The target was acylphosphatase.

Target sequence: MFDFLSKKDRTPPALPQGTERRRYIITGQVQGVGFRYRARYAAQTLDLTGWVQNEDDGSVTLEVQGDPDKFISLFAMIQKSDYIQITGIRSKNIPPDPWERGFSVKGY

Starting minibinder sequence: NKEKVELVESLKKEIVKQVKKSKDKKDKKEKSAKVKELYKLLKELKGLVKKGADLETIKKYLQKIMKVVKKMPNKEIREDIIIRLQSVLKQLKK

Computed backbone of the complex, before any changes:
């Protein structure tokens, strides 16, 4: 019996009730203006997990997981910067990841 | 100023587009009532912008629109519109 099969059978940690995960595609003045680092700071402050990544087309992909009532607050914190301007945004709910810890800024 | 008027017009177009996308067959009754209220506020906002209303009046109407949007049933569209409204309100403070 191989360890990789037993890892797939493990019970994931329980997530708090009401935990949601959302993926955002964000366009505007959002790269090279501190967006990713503000997103990490905001997520850490709000106790949210996930990641943020610059895309080659100039957009930013942001996945965030936690209490969905905090997701609007996350964007309010990010948008305190005068250099960040969101001109378009799309989102969808995706399955939560019960193994995820912390919030990561992904490189190129 | 013309840039702020264009910003409001772009926002109105985006809200109308997002509401049209959210017209699936579920929640027809309640969604229709809230959509009617939203369109009434957008129409009033367009009239205020056309008349050259001051920025405080425009900001008040954007806050009314945000309150209505927060009650819309499609969470993803609701949040997308709210985030964009936050951006517009921030830009109007400058």
């Amino acid at each position: 019996m191989f360890d990789f099969l037993s890892k797939k059978d493990r019970t994931p940690p329980a997530l708090p009730q009401g935990t949601e995960r959302r993926r955002y595609i964000i366009t505007g003045q959002v790269q090279g203006v501190g967006f990713r680092y503000r997103a990490r700071y905001a997520a850490q402050t709000l106790d949210l997990t996930g990641w943020v990544q610059n895309e080659d087309d100039g957009s930013v992909t942001l996945e965030v997981q936690g209490d969905p009532d905090k997701f609007i607050s996350l964007f309010a914190m990010i948008q305190k910067s005068d250099y960040i301007q969101i001109t378009g945004i799309r989102s969808k709910n995706i399955p939560p990841d019960p193994w995820e810890r912390g919030f990561s800024v992904k490189g190129y | 100023n013309k840039e702020k008027v264009e910003l409001v017009e772009s926002l109105k177009k985006e809200i109308v587009k997002q509401v049209k996308k959210s017209k699936d067959k579920k929640d027809k009754k309640e969604k229709s009532a809230k959509v009617k209220e939203l369109y009434k506020l957008l129409k009033e906002l367009k009239g205020l912008v056309k008349k050259g209303a001051d920025l405080e009046t425009i900001k008040k109407y954007l806050q009314k629109i945000m309150k209505v949007v927060k009650k819309m049933p499609n969470k993803e569209i609701r949040e997308d519109i709210i985030i964009r409204l936050q951006s517009v309100l921030k830009q109007l403070k400058k």

All structures and effects were computed rather than measured, each effect resting on a structure prediction model's score for the interface.

## Variant 1

The binder replacements E14->I, E79->W and K94->E together weakened predicted binding. In the parent sequence, E79 on helix 4 formed a salt bridge with target R22 and a hydrogen bond with target Y24, while K94 paired with target D82 and E14 only grazed the surface. Losing the carboxylate at 79 was a plausible cause, but the variant could not be placed reliably on the target.

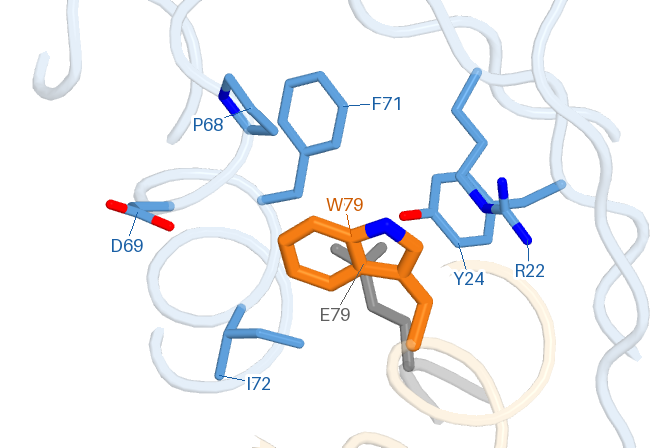
Binder E79->W is shown near target R22, Y24 and I72, with the old side chain gray, the new one orange and target residues blue. In every panel, a dashed line is a polar contact in that particular model; the text follows the consensus of the predictions, so the two can differ.

## Variant 2

With E14->Y, K75->E and I82->M, the design was far inferior by the score. Binder K75 had formed a salt bridge with target E20, and binder I82 had rested against target I72. An acid at 75 may have turned attraction into repulsion, although the modelled complex was too uncertain to show this.

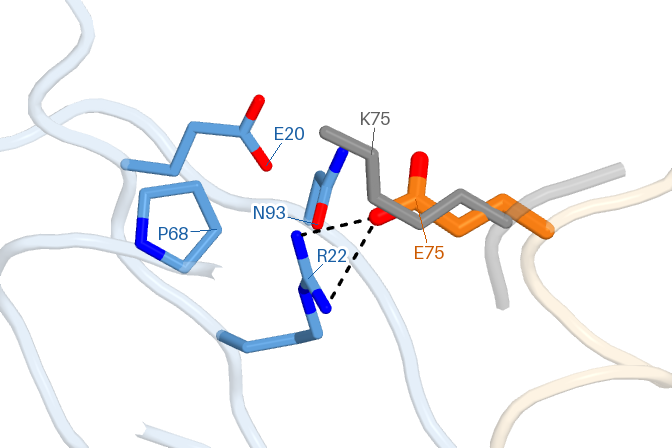
Binder K75->E is shown with target E20, R22, P68 and N93.

## Variant 3

K94->Q left predicted binding about the same. The binder's terminal lysine had made a salt bridge and a backbone hydrogen bond with target D82, whereas glutamine found no lasting partner. The pairing apparently contributed little, as is common for ion pairs at a mobile chain end.

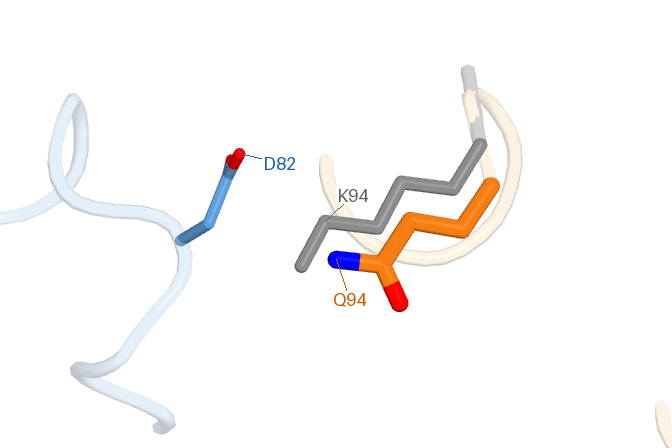
Binder K94->Q is shown with target D82.

## Variant 4

The charge reversal K17->E made no appreciable difference to the score. Neither side chain at this helix 1 position engaged the target consistently, which probably explained the indifference. The starting design remained the parent sequence.

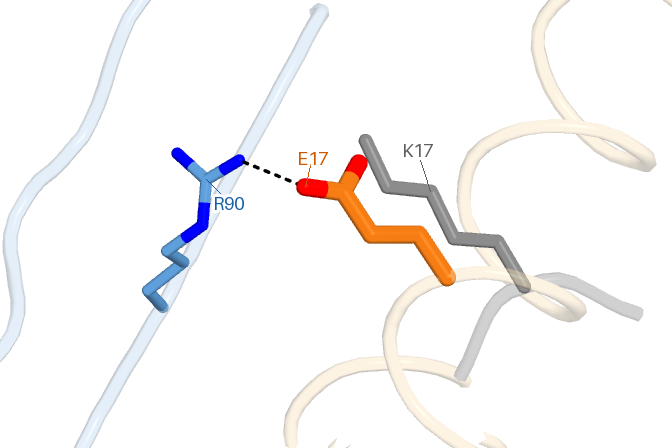
Binder K17->E is shown with target R90.

## Variant 5

The variant combining L7->I, K75->R and R84->L was predicted to bind much more tightly, and it became the parent sequence. On helix 4, R84 had touched target T87 and hydrogen-bonded to its backbone. Leucine instead lay against G88 and I89 of the same target strand. Because glycine has no side chain, it can leave a flat patch that suits a nonpolar neighbour.

Binder R75 preserved the salt bridge to target E20, and position 7 stayed out of the interface. Elsewhere, binder E14 reached target G88 and binder Q91 hydrogen-bonded to target Q85, while K94 lost its packing against target D82. The leucine offered the most obvious explanation for the gain, but its share was not isolated.

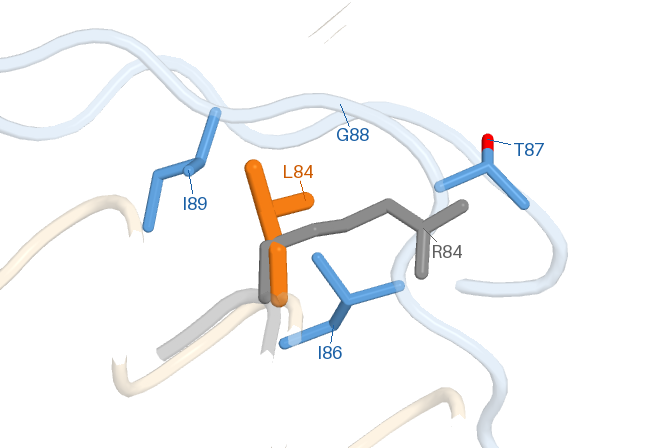
Binder R84->L is shown beside target I86, T87, G88 and I89.

## Variant 6

Predicted binding was weaker after R75->W, and arginine was retained. The salt bridge with target E20 disappeared, and the indole made no stable contact in its place. Binder E79 gained a hydrogen bond to target Y24, while binder Q91 lost its bond to target Q85. This single replacement suggested that aromatic bulk was a poor substitute for a polar group facing a charged part of the target.

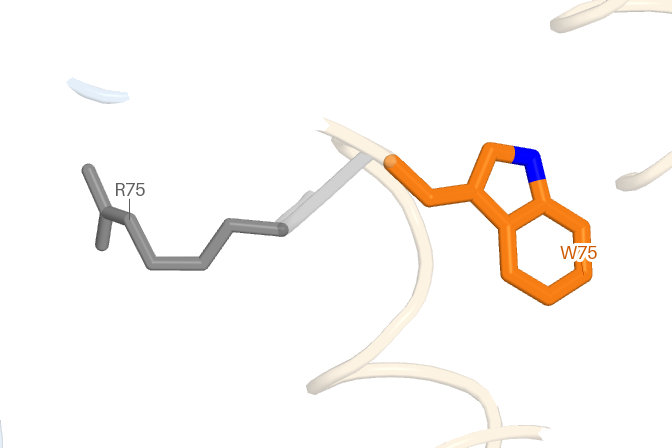
Binder R75->W is shown with the old binder laid onto the new pose and no target residue near enough to draw.

## Variant 7

E76->Q scored about level with the parent sequence and was not kept. On helix 4, glutamate had only skimmed the target, whereas glutamine packed against target R22, K92 and N93 and hydrogen-bonded to the last of these. Binder R75 also reached target P68 and D69. The added contacts brought no evident benefit, perhaps because polar groups must give up bonds to water to form them.

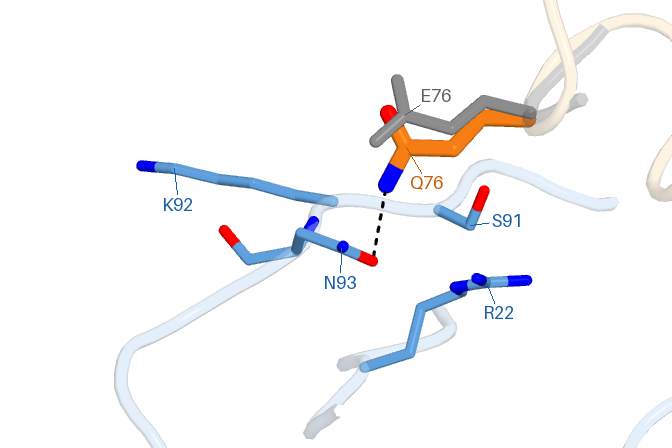
Binder E76->Q is shown with target R22, S91, K92 and N93.

## Variant 8

The replacements I15->A, V69->A and E76->A gave a variant that was inferior by the score and was set aside. Position 76 remained at the fringe of the interface, and binder Q91 lost its hydrogen bond to target Q85. Positions 15 and 69, on helices 1 and 3, had no regular contact with the target before or after. Trimming those hydrophobic side chains may have loosened the binder's own fold, but the contacts did not settle the cause.

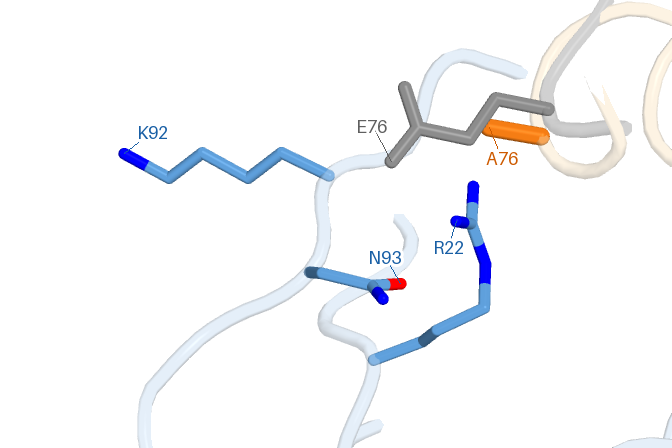
Binder E76->A is shown with target R22, K92 and N93.

## Variant 9

E76->P strengthened predicted binding and was carried forward. Proline settled against target R22, which glutamate had merely brushed. The neighbouring binder R75 exchanged its salt bridge with target E20 for packing and a backbone hydrogen bond at target P68. Binder Q18 also met target R90, while binder Q86 lost a hydrogen bond to target Q79.

Since glutamine had removed the same charge without benefit, the gain probably arose from proline's ring. It offers a compact nonpolar surface and restricts the backbone, a constraint often well tolerated near the start of a helix.

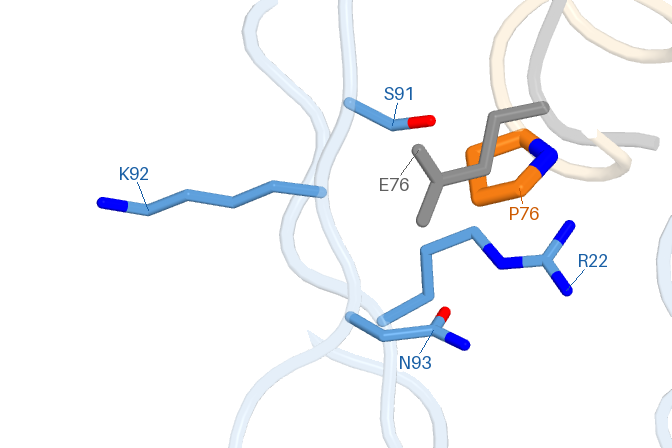
Binder E76->P is shown with target R22, S91, K92 and N93.

## Variant 10

Together, S10->K, D80->N and Q91->H left the score essentially unchanged, so the parent sequence stood. Lysine lay against target T87, which serine had scarcely reached. Binder N80 kept a hydrogen bond to target S91 but lacked the aspartate's bond to that residue's backbone and its packing on target R90. Binder H91 added a hydrogen bond to target Q85. These gains and losses may have cancelled, or each may have mattered little.

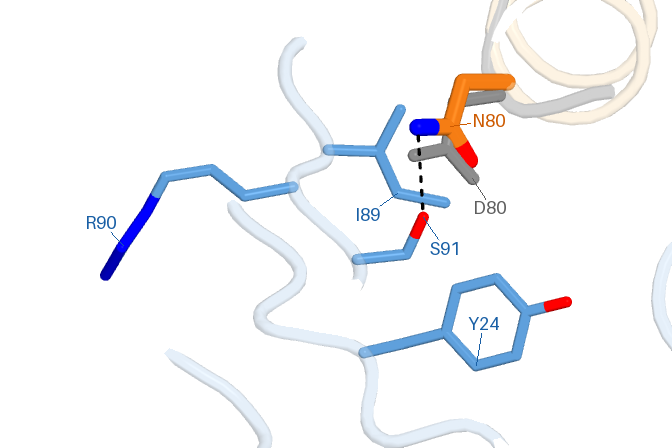
Binder D80->N is shown with target Y24, I89, R90 and S91.

## Variant 11

The combination of Q18->N, D80->N and Q91->H was superior by the score and became the parent sequence. On helix 1, N18 kept glutamine's hydrogen bond to the backbone of target I89 but no longer leaned on target R90. Binder N80 lay against target I89 and R90 and bonded to S91, while binder H91 maintained the packing on target Q85. Binder E79 gained a hydrogen bond to target Y24.

Comparison with variant 10 pointed to N18, whose shorter amide might hold the same backbone bond with less flexibility to lose. That variant had also carried S10->K, however, so the attribution remained tentative.

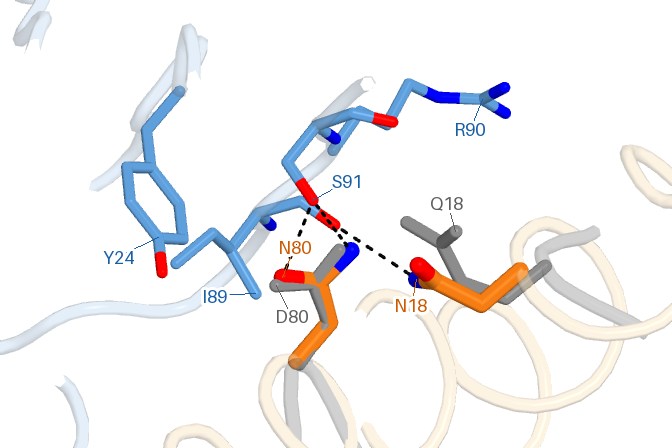
Binder D80->N and Q18->N are shown with target Y24, I89, R90 and S91.

## Variant 12

Predicted binding was far weaker with N18->V, E79->K and Q86->E, and no dependable arrangement of the complex emerged. Valine's side chain could not reproduce the hydrogen bond from N18 to the target I89 backbone. Lysine reversed the charge of a residue that had paired with target R22, bonded to Y24 and packed against F71 and I72. Binder Q86 had been peripheral. As in variant 1, the loss of E79 was a likely contributor, though it was never tested alone.

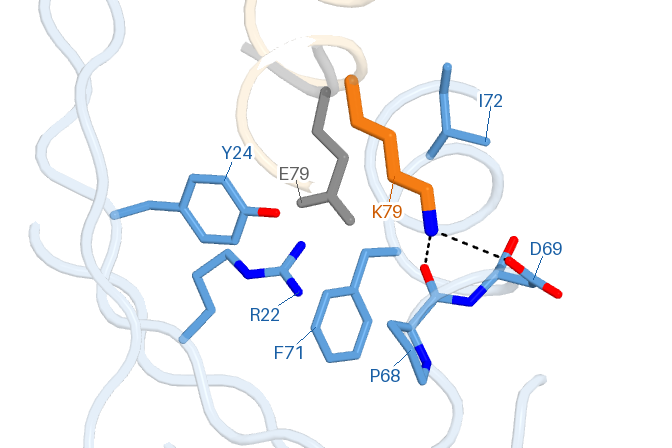
Binder E79->K is shown with target R22, Y24, F71 and I72.

## Variant 13

A variant bearing N18->H, R75->F and S87->G was predicted to bind much more weakly. Histidine preserved the hydrogen bond to the target I89 backbone, but phenylalanine lost the arginine's salt bridge with target D69 and its packing on P68. Glycine gave up the serine's packing and backbone hydrogen bond at target I86, and may also have destabilized helix 4. Contacts were thus lost toward both ends of that helix, which could account for the size of the decline.

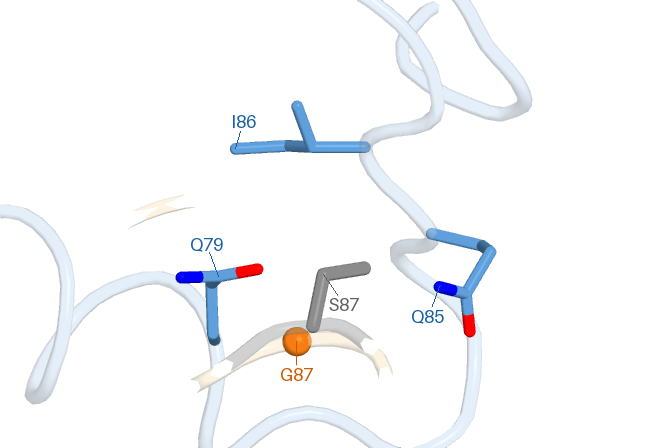
Binder S87->G is shown with target Q79, Q85 and I86.

## Variant 14

K21->E had little effect on predicted binding and was not adopted. The helix 1 lysine had lain against target R90 despite their like charges, and glutamate kept that contact while adding a salt bridge. The better charge match seemed to count for little, possibly because water screened the pair.

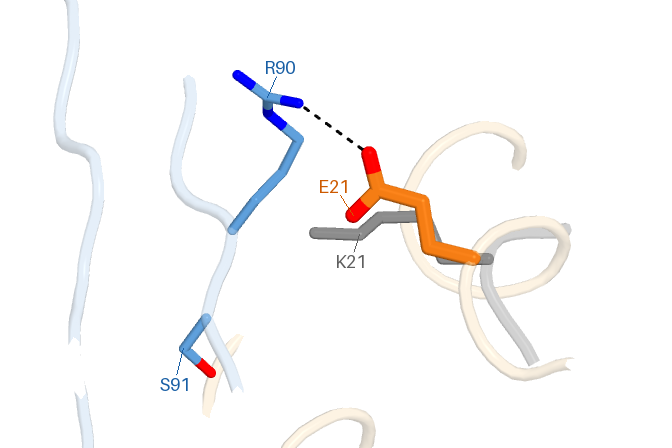
Binder K21->E is shown with target R90 and S91.

## Variant 15

R75->V, I82->Q and L84->F made the design markedly inferior by the score. Valine lost the arginine's contacts with target P68 and D69. Glutamine still touched target I72, but set a polar amide against a hydrocarbon side chain. Phenylalanine retained contact with target T87 while losing G88 and I89, suggesting that its rigid ring fitted the strand less well than leucine. Any of these changes could have contributed.

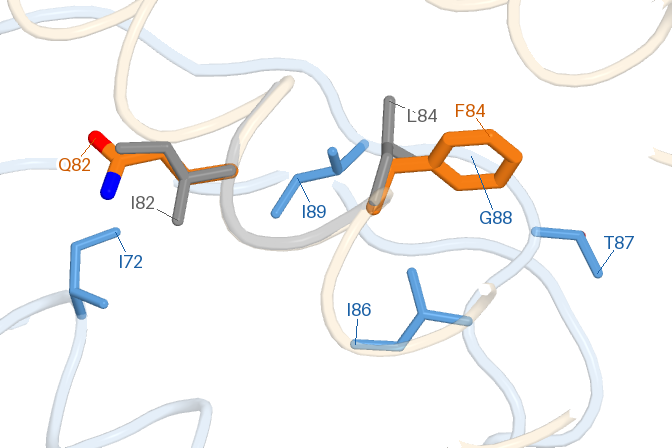
Binder L84->F and I82->Q are shown with target I72, T87, G88 and I89.

## Variant 16

With K21->L, R75->Q and H91->E, predicted binding was comparable to that of the parent sequence, which was retained. Leucine largely withdrew from target R90, and glutamate packed on target Q85 as histidine had. Binder Q75 replaced the salt bridge to target D69 with a hydrogen bond, while binder E79 lost its bond to target Y24. Unless the other replacements masked a loss, a neutral hydrogen-bond donor appeared sufficient at 75.

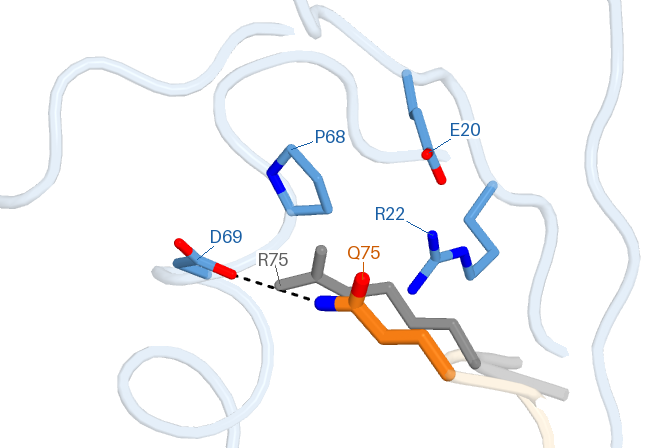
Binder R75->Q is shown with target E20, R22, P68 and D69.

## The resulting design

The best design was variant 11, whose predicted binding was far stronger than that of the starting minibinder. It carried L7->I, Q18->N, K75->R, E76->P, D80->N, R84->L and Q91->H.

Final sequence: NKEKVEIVESLKKEIVKNVKKSKDKKDKKEKSAKVKELYKLLKELKGLVKKGADLETIKKYLQKIMKVVKKMPNRPIRENIIILLQSVLKHLKK

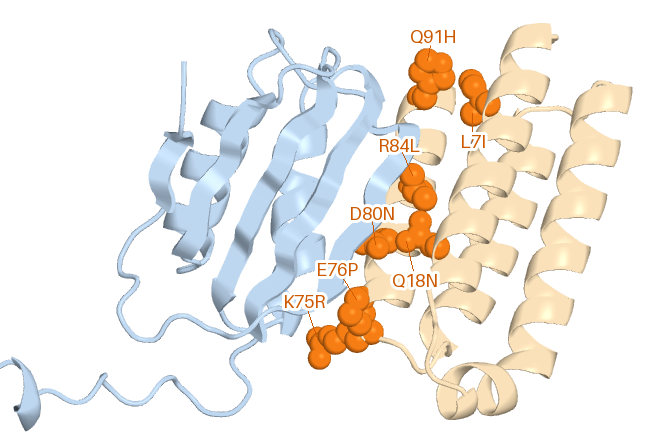
The whole final complex is shown with the target pale blue, the binder pale orange and the side chains that differ from the start as orange spheres.

The predictions favored a binder whose helix 4 carried the interface around an aliphatic centre. Binder I82 and I83 met target I72, I83 also reached target F75 and I89, and L84 covered the target strand from T87 to I89. Around them, binder N18, S87 and K90 hydrogen-bonded to the target's backbone, and N80 bonded to target S91. Near the start of helix 4, the preferred pattern was a long polar donor at 75 for target D69 or E20, proline at 76 against target R22, and glutamate at 79 for target R22 and Y24.

The predictions disfavored tryptophan at 75. On the less direct evidence of combined replacements, they also argued against other nonpolar or acidic residues there, loss of E79, glutamine at 82, an aromatic ring at 84, glycine at 87 and smaller side chains at 15 and 69. Charge changes at binder positions 17, 21 and 94 made little difference, so the predictions appeared to favor close packing and well-placed hydrogen bonds over extra salt bridges at the rim.